# Reading side-chain swaps in a minibinder against a DNA-entry nuclease

The target is a DNA-entry nuclease from Bacillales, or possibly one domain of it.

Target sequence: MDLKGILSSPQVSSTSYDKVIYFQADRYPKTAAHIEYAIDKGKSAICTIDCDGAEENRSQSLKGIPTKKGYDRDEYPMAFCDEGGTDVDIEYVKPADNRGAGSWISHQVNDFPDGTKILIQVK

Starting binder sequence: MEEGKRHLKLLKKLGKEYGIDPDEFVKMFMKSYGLDSIEMLLELFEEADDPVYEMMDYLQFVLKNR

In silico complex, binder last:
Amino acid sequence: MDLKGILSSPQVSSTSYDKVIYFQADRYPKTAAHIEYAIDKGKSAICTIDCDGAEENRSQSLKGIPTKKGYDRDEYPMAFCDEGGTDVDIEYVKPADNRGAGSWISHQVNDFPDGTKILIQVK
Amino acid sequence: MEEGKRHLKLLKKLGKEYGIDPDEFVKMFMKSYGLDSIEMLLELFEEADDPVYEMMDYLQFVLKNR
């Protein structure tokens, strides 16, 4: 088990996630930059799906964050993730980028039950 | 806004082509993208880099979940 390639790739030896989503930075560059920034600052790259908690998470994450004309308030980790809510990163993102990204992500996870652990990777 | 209107016509045509009422398909698309008005939809089509890709991606999702 001491092969260089195996040791340099913890995903090969780990079961910390059930699925991987490859977020497309070339299509949604502004949202991708936010995701990368948030993860670099220590936010979870794992999203545990919890659709029932999404409304409460959004309420907590956006509390005290004003709207800005022409922008969406993007949350990472996302509101439908158990990791979302009170300790997320907020960034203002142009709507076409952010809404396209949100729609795409929701379609990727549509068939996954609550409790599914998703690794988010920006490509 | 003329590019956005052209894309709105295309979105309606795609719905019709696959047996979905054009106005209902527009409403479905708007709901998926969190758009509360036609004006927001037109602005999104004007801003997006590839509106046709977004339409086709959504259409594929709809057909998968029929």

All structures and binding effects described here are computed predictions, and none is an experimental measurement.

## Candidate 1: F61N

What happens when F61N replaces an aromatic ring in the binder's fourth helix with a small amide?

Result: The swap is predicted to impair binding. Neither version can be placed reliably on the target, so contacts cannot explain the difference. The starting design remains the incumbent, the best design so far.

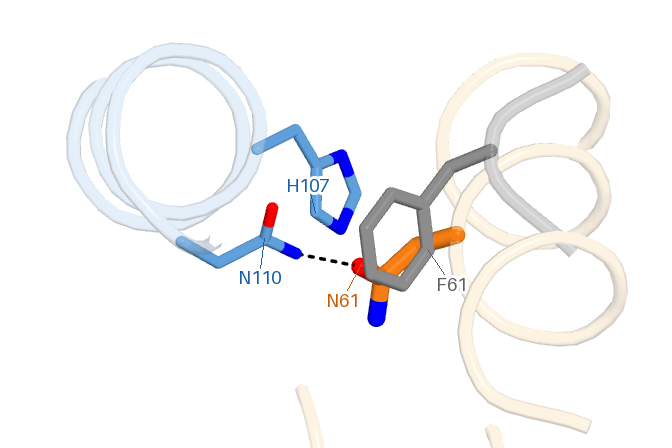
F61N is shown with target His107 and Asn110, with the old side chain gray, the new one orange and target residues blue. Each close-up shows one of several predicted models, with close polar atoms joined by dashes; the discussion ignores those that don't recur across predictions.

## Candidate 2: E47I

How does the binder respond to E47I, which trades an acid in helix 3 for a branched hydrocarbon?

Result: Predicted binding is weaker. The binder's placement is uncertain with either residue, which leaves the cause open. Glu47 stays.

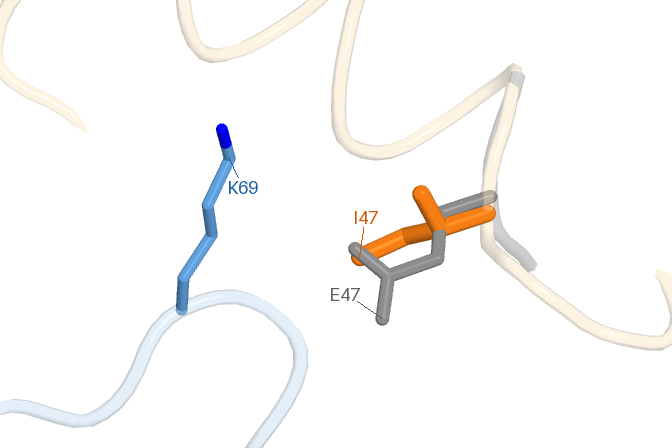
E47I appears with target Lys69, with the old binder laid onto the new pose.

## Candidate 3: N65S

Does it matter if N65S shortens a polar side chain near the end of binder helix 4?

Result: Predicted binding is essentially unchanged. There is still no dependable arrangement from which to read contacts, and the swap is not kept.

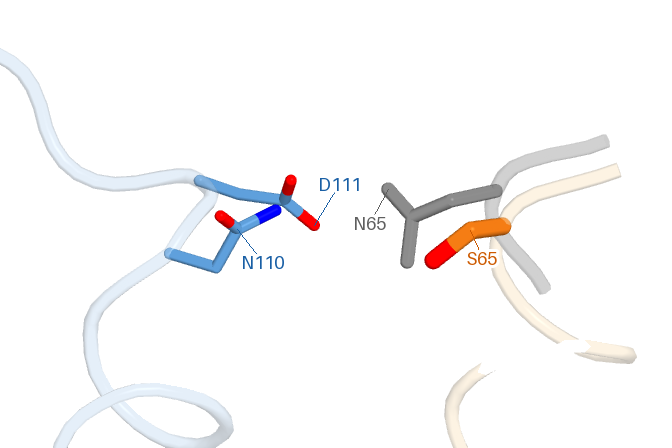
N65S is drawn with target Asn110 and Asp111.

## Candidate 4: D57E+N65E

What follows when D57E+N65E lengthens one acid in helix 4 and adds another?

Result: The modelled interaction stays about the same. Binder Glu57 only grazes target Trp104, while binder Glu65 lies near the similarly charged target Asp111. Neither looks like a useful anchor, and the starting design remains the incumbent.

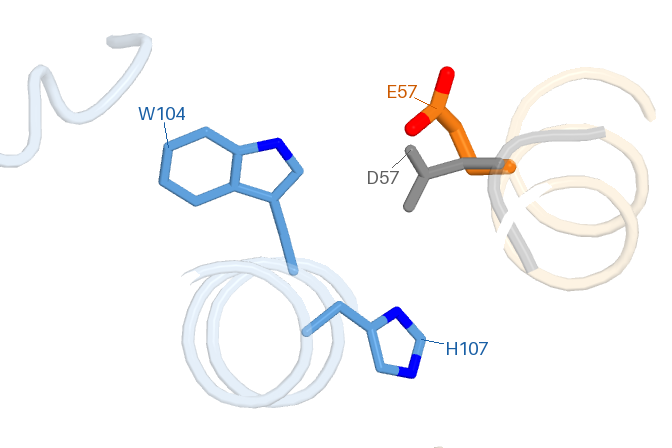
The D57E swap is shown with target Trp104 and His107.

## Candidate 5: S32N

In binder helix 2, S32N exchanges a hydroxyl for a somewhat longer amide. What does that do?

Result: Predicted binding is far stronger. Where the incumbent has no reliable placement, the candidate's Asn32 hydrogen-bonds to Ser103 and His107 on a target helix. An amide reaches farther than serine's hydroxyl and has separate donor and acceptor groups, which probably lets it bridge these residues a helical turn apart. S32N is carried forward.

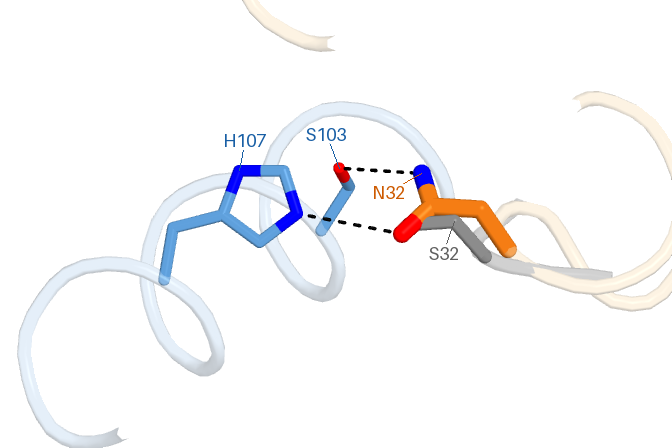
S32N appears with target Ser103 and His107.

## Candidate 6: D57Y

How does the design fare when D57Y puts a large aromatic residue in place of a short acid in helix 4?

Result: The swap is predicted to destabilize the complex. Binder Asp57 hydrogen-bonds to target His107. Tyrosine instead rests against target Trp104 and His107 and bonds to Gln108, while binder Leu44 gains contact with target Pro95. The added contacts apparently do not make up for losing aspartate's interaction, so Asp57 stays.

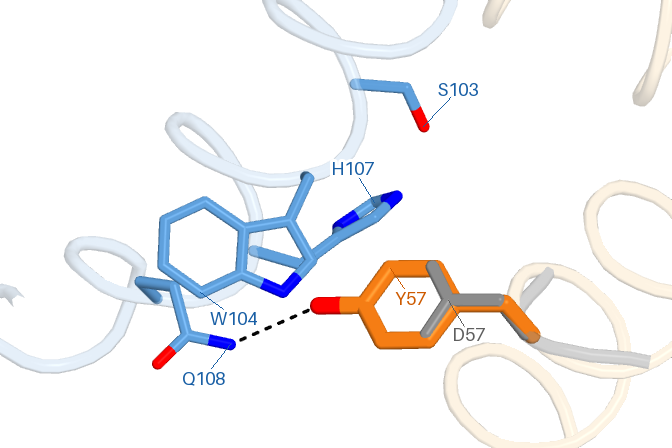
D57Y is drawn with target Ser103, Trp104, His107 and Gln108.

## Candidate 7: E47K

What is the effect of reversing a charge in helix 3 with E47K?

Result: The modelled interaction gets much weaker. Binder Glu47 lies against target Lys94 and Ala96 and hydrogen-bonds to the Ala96 backbone. With lysine there, the binder can no longer be positioned with confidence. Lysine's charged group cannot accept a hydrogen bond and may be repelled by target Lys94. The incumbent keeps Glu47.

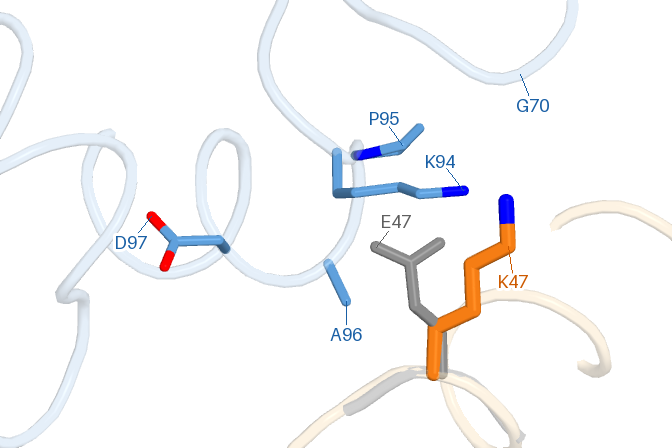
E47K, laid onto the earlier design's pose, is shown with target Gly70, Lys94, Pro95, Ala96 and Asp97.

## Candidate 8: L44F+Y53F

L44F+Y53F adds a ring to helix 3 and removes a hydroxyl from helix 4. How does the pair compare with the incumbent?

Result: Together the swaps are predicted to improve binding. Binder Leu44 touches target Ala96 and Arg99, whereas Phe44 keeps only Ala96. Binder Phe53 gives up tyrosine's hydrogen bond to target Arg27 but still leans on that residue and now also meets target Trp104. Elsewhere, binder Tyr33 trades a backbone hydrogen bond with target Arg99 for a hydrogen bond to Ser103.

The new aromatic contact may help, but this candidate cannot divide the credit. Both swaps are carried forward.

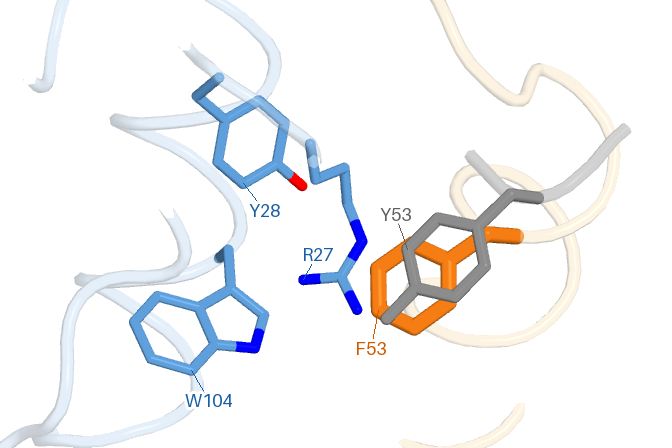
The Y53F swap appears with target Arg27, Tyr28 and Trp104.

## Candidate 9: N65K

What happens when N65K places a positive charge near the end of helix 4?

Result: Predicted binding is weaker. Both asparagine and lysine make only glancing contact with target Asn110, so the contacts do not account for the loss. The binder retains Asn65.

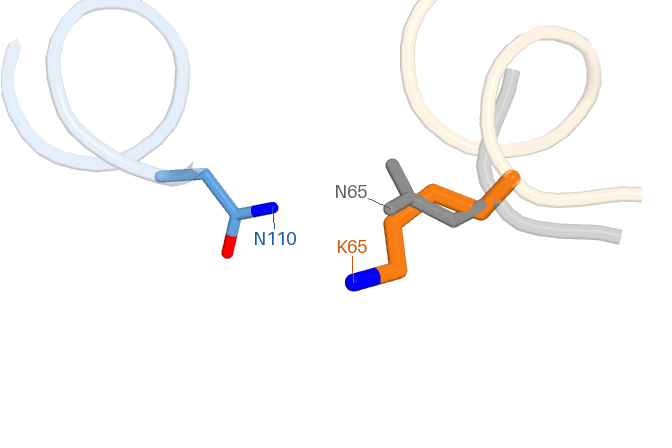
N65K is shown with target Asn110.

## Candidate 10: M40E+E54H

How does the complex respond to M40E+E54H, which adds an acid to helix 3 and replaces one in helix 4 with histidine?

Result: The pair is predicted to destabilize the complex severely. In the incumbent, Met40 only brushes target Arg99, while Glu54 both hydrogen-bonds to and lies against target Tyr28. The candidate has no trustworthy placement. Losing the Tyr28 interaction is a plausible cause, though the new charge at binder position 40 could also matter. Neither swap is kept.

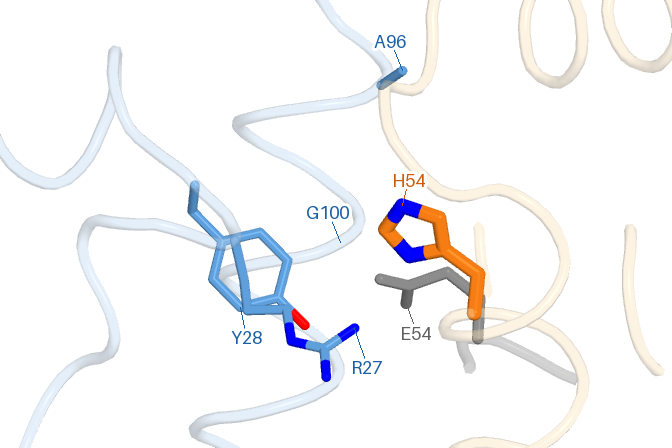
The E54H swap is drawn with target Arg27, Tyr28, Ala96 and Gly100.

## Candidate 11: D49V

D49V makes an acidic position nonpolar in the loop between binder helices 3 and 4. Which way does the prediction move?

Result: The modelled interaction gets stronger. Binder Asp49 hardly reaches target Asp26 and Arg27, whereas valine settles against Arg27. Arginine has a hydrocarbon stem as well as a charged tip, so it can suit a nonpolar neighbor. Removing an acid near target Asp26 may help too. D49V joins the incumbent.

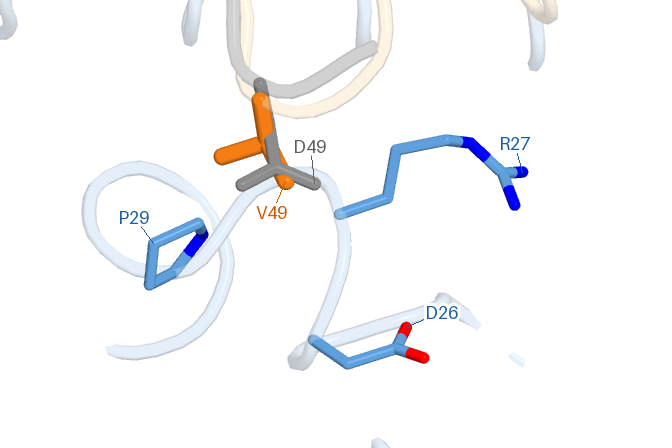
D49V appears with target Asp26, Arg27 and Pro29.

## Candidate 12: V49D+F53Y

What if V49D+F53Y restores the starting residues in that loop and in helix 4, with Phe44 still in place?

Result: Predicted binding is much weaker. Binder Asp49 has no lasting contact to replace valine's with target Arg27. Binder Tyr53 still meets Arg27 but loses target Trp104, and binder Tyr58 parts from target His107. The drop is larger than the gain from D49V alone, suggesting that phenylalanine at position 53 also contributes. The incumbent stands.

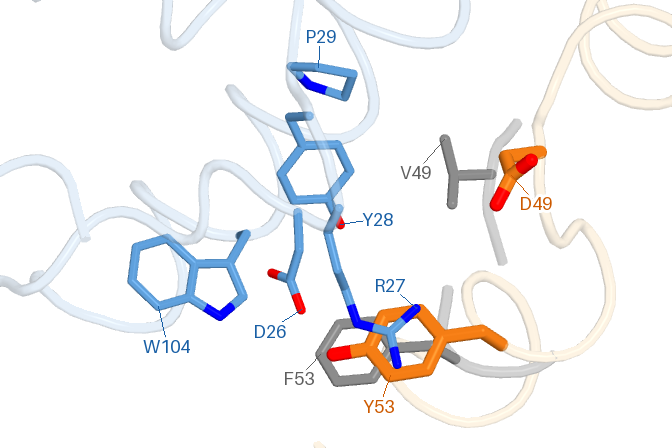
V49D+F53Y is shown with target Asp26, Arg27, Tyr28, Pro29 and Trp104.

## Candidate 13: D57T

How does D57T fare, keeping this helix 4 residue small and polar while removing its charge?

Result: It is predicted to impair binding. Threonine loses aspartate's hydrogen bond to target His107 and finds no consistent partner. Binder Asp50 gains a salt bridge to target Arg27, but this apparently does not compensate. Asp57 is retained.

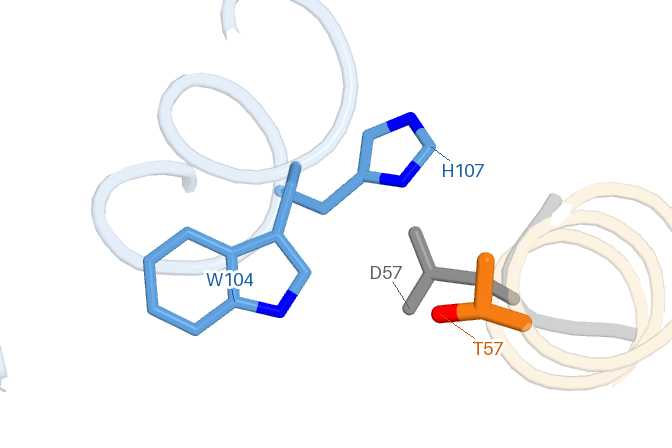
D57T is drawn with target Trp104 and His107.

## Candidate 14: F44Y+E47Q

In helix 3, F44Y+E47Q adds a hydroxyl to a ring and turns an acid into an amide. What is the outcome?

Result: The modelled interaction gets far weaker. Binder residue 44 sits against target Ala96 in both versions, and residue 47 goes from skimming target Pro95 and Ala96 to skimming Ala96 alone. Such small shifts do not explain so large a loss. Ring polarity or the missing charge could be responsible, and both swaps are dropped.

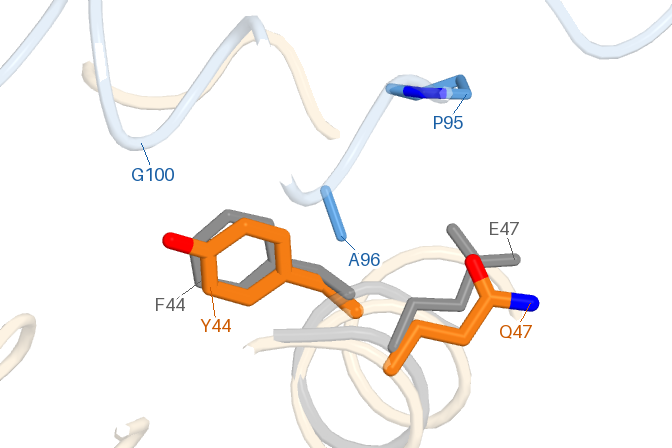
F44Y+E47Q appears with target Pro95, Ala96 and Gly100.

## Candidate 15: V49L+E54L

What comes of V49L+E54L, which puts leucine in both the loop and helix 4?

Result: The pair is predicted to impair binding greatly. Binder Leu49 contacts target Pro29 in place of Arg27. Binder Leu54 cannot make glutamate's hydrogen bond to target Tyr28 and only brushes that residue and Gly100.

The changes spread. Binder Phe44 gains target Pro95 and Arg99, and binder Tyr33 gains a backbone hydrogen bond to Arg99, but binder Tyr33, Phe53 and Tyr58 lose their packing against target Gly100, Trp104 and His107, respectively. As in candidate 10, losing Glu54 is a suspect, though neither candidate isolates it. The incumbent is unchanged.

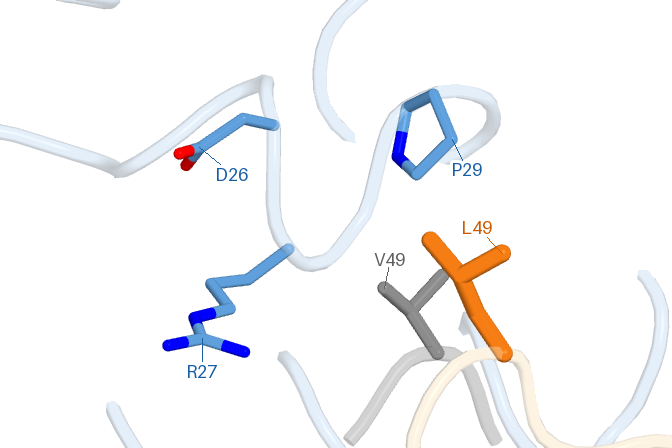
The V49L swap is shown with target Asp26, Arg27 and Pro29.

## Candidate 16: F44H+E47Y

How does helix 3 take F44H+E47Y, with a smaller polar ring at one position and a bulky neutral ring at the other?

Result: Predicted binding is far weaker. Binder His44 keeps the contact with target Ala96, while Tyr47 grazes Ala96 and loses glutamate's faint touch on Pro95. Binder Asp50 forms a salt bridge with target Arg27, and binder Tyr33 stops resting on target Arg99. Like candidate 14, this one makes position 44 more polar and removes the charge at 47, so the two explanations remain entangled. Neither swap is kept.

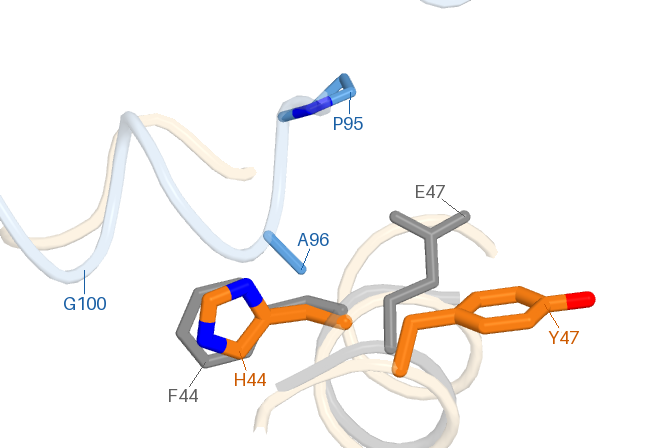
F44H+E47Y is drawn with target Pro95, Ala96 and Gly100.

## Candidate 17: D57H

D57H gives helix 4 a ring that can also form hydrogen bonds. How does it compare with aspartate?

Result: The modelled interaction gets weaker. Binder His57 preserves a hydrogen bond to target His107 and adds packing against it and Trp104, but binder Tyr58 loses its own contact with His107. A bond to His107 therefore seems insufficient, and aspartate's charge or compact shape may matter. Asp57 stays.

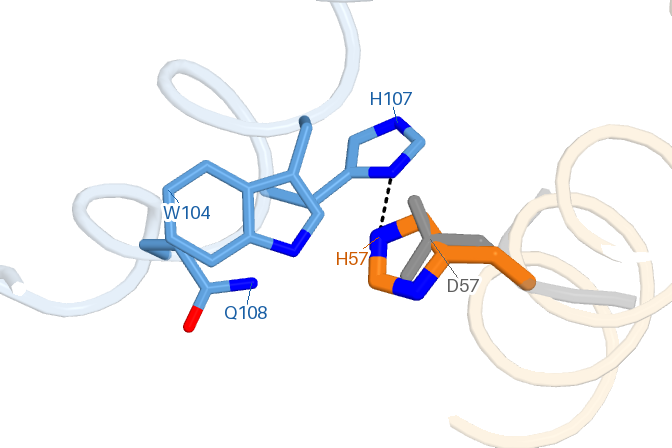
D57H appears with target Trp104, His107 and Gln108.

## Candidate 18: D57W

What does D57W do by placing the largest side chain at the same helix 4 position?

Result: The swap is predicted to destabilize the complex. Tryptophan spreads over target Trp104, His107 and Gln108 and hydrogen-bonds to the Ser103 backbone, giving up aspartate's bond to His107. Broader contact again appears to be no substitute for the small acid, and the incumbent holds.

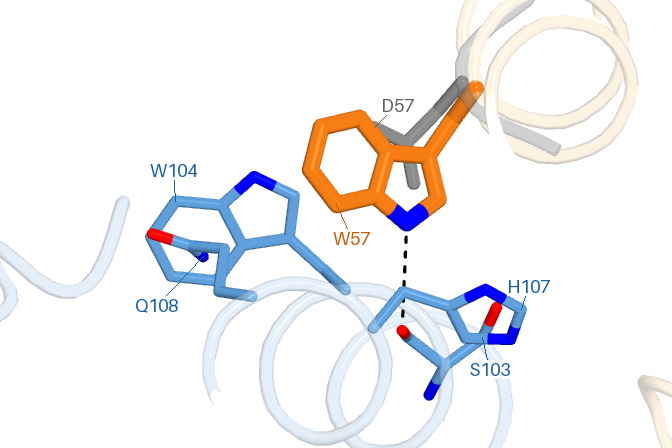
D57W is shown with target Ser103, Trp104, His107 and Gln108.

## Candidate 19: N32L

What happens when N32L replaces the amide in helix 2 with a hydrocarbon of similar size?

Result: Predicted binding is much weaker. Binder Asn32 hydrogen-bonds to target Ser103 and His107, whereas Leu32 manages only a backbone bond to Ser103. Binder Tyr33 and Tyr58 lose their packing against target Arg99 and His107, respectively, although binder Phe44 gains target Gly100. The amide's polar groups, more than its bulk, probably hold this region together. Asn32 is kept.

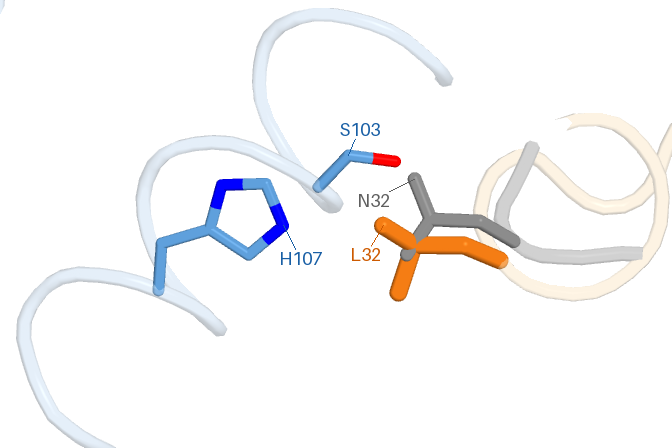
N32L is drawn with target Ser103 and His107.

## The best design and what the target favors

The best design overall is candidate 11, which carries S32N+L44F+D49V+Y53F. Its predicted binding is far stronger than that of the starting design, and its interface is modelled with confidence.

Final binder sequence: MEEGKRHLKLLKKLGKEYGIDPDEFVKMFMKNYGLDSIEMLLEFFEEAVDPVFEMMDYLQFVLKNR

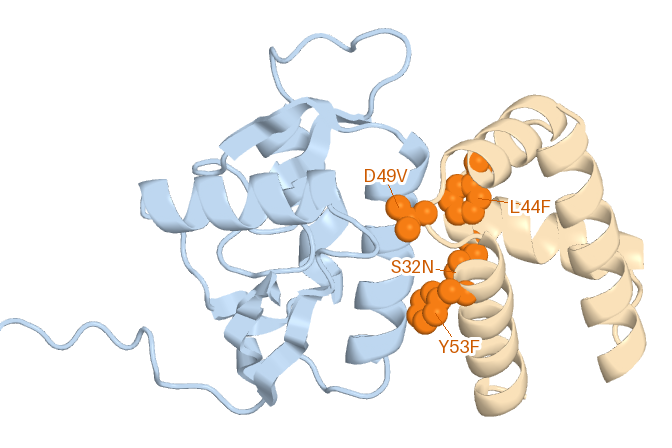
The whole final complex is shown with the target pale blue, the binder pale orange and the side chains that differ from the start as orange spheres.

Along the target helix bearing Ser103 and His107, the predictions favor compact polar partners. The clearest is asparagine at binder position 32, which bonds to both and far outperforms serine or leucine. Aspartate at binder position 57 also bonds to His107 and is preferred over threonine, histidine, tyrosine and tryptophan.

Aromatic residues surround these bonds. Binder Tyr33 covers target Arg99, Gly100 and Ser103, binder Tyr58 meets His107, and binder Phe61 meets His107 and Asn110, while binder Gly34 adds a backbone hydrogen bond to target Arg99. Of these, only Phe61 is tested by a swap, and it fares better than asparagine.

At the target's Arg27 and Tyr28 loop, the predictions favor valine at binder position 49 against the arginine, and probably phenylalanine at 53 to link that arginine with target Trp104. Glutamate at 54 supplies the hydrogen bond to Tyr28. Near target Ala96, the favored pairing is phenylalanine at binder position 44 with glutamate at 47. The evidence for positions 44, 53 and 54 comes only from paired swaps, so it is less certain.

The predictions argue against lysine at binder positions 47 and 65, against a more polar ring at 44 combined with a neutral residue at 47, and against trading the hydrogen-bonding residues at 32, 54 and 57 for greasy or bulky ones, even when the replacement touches more of the target.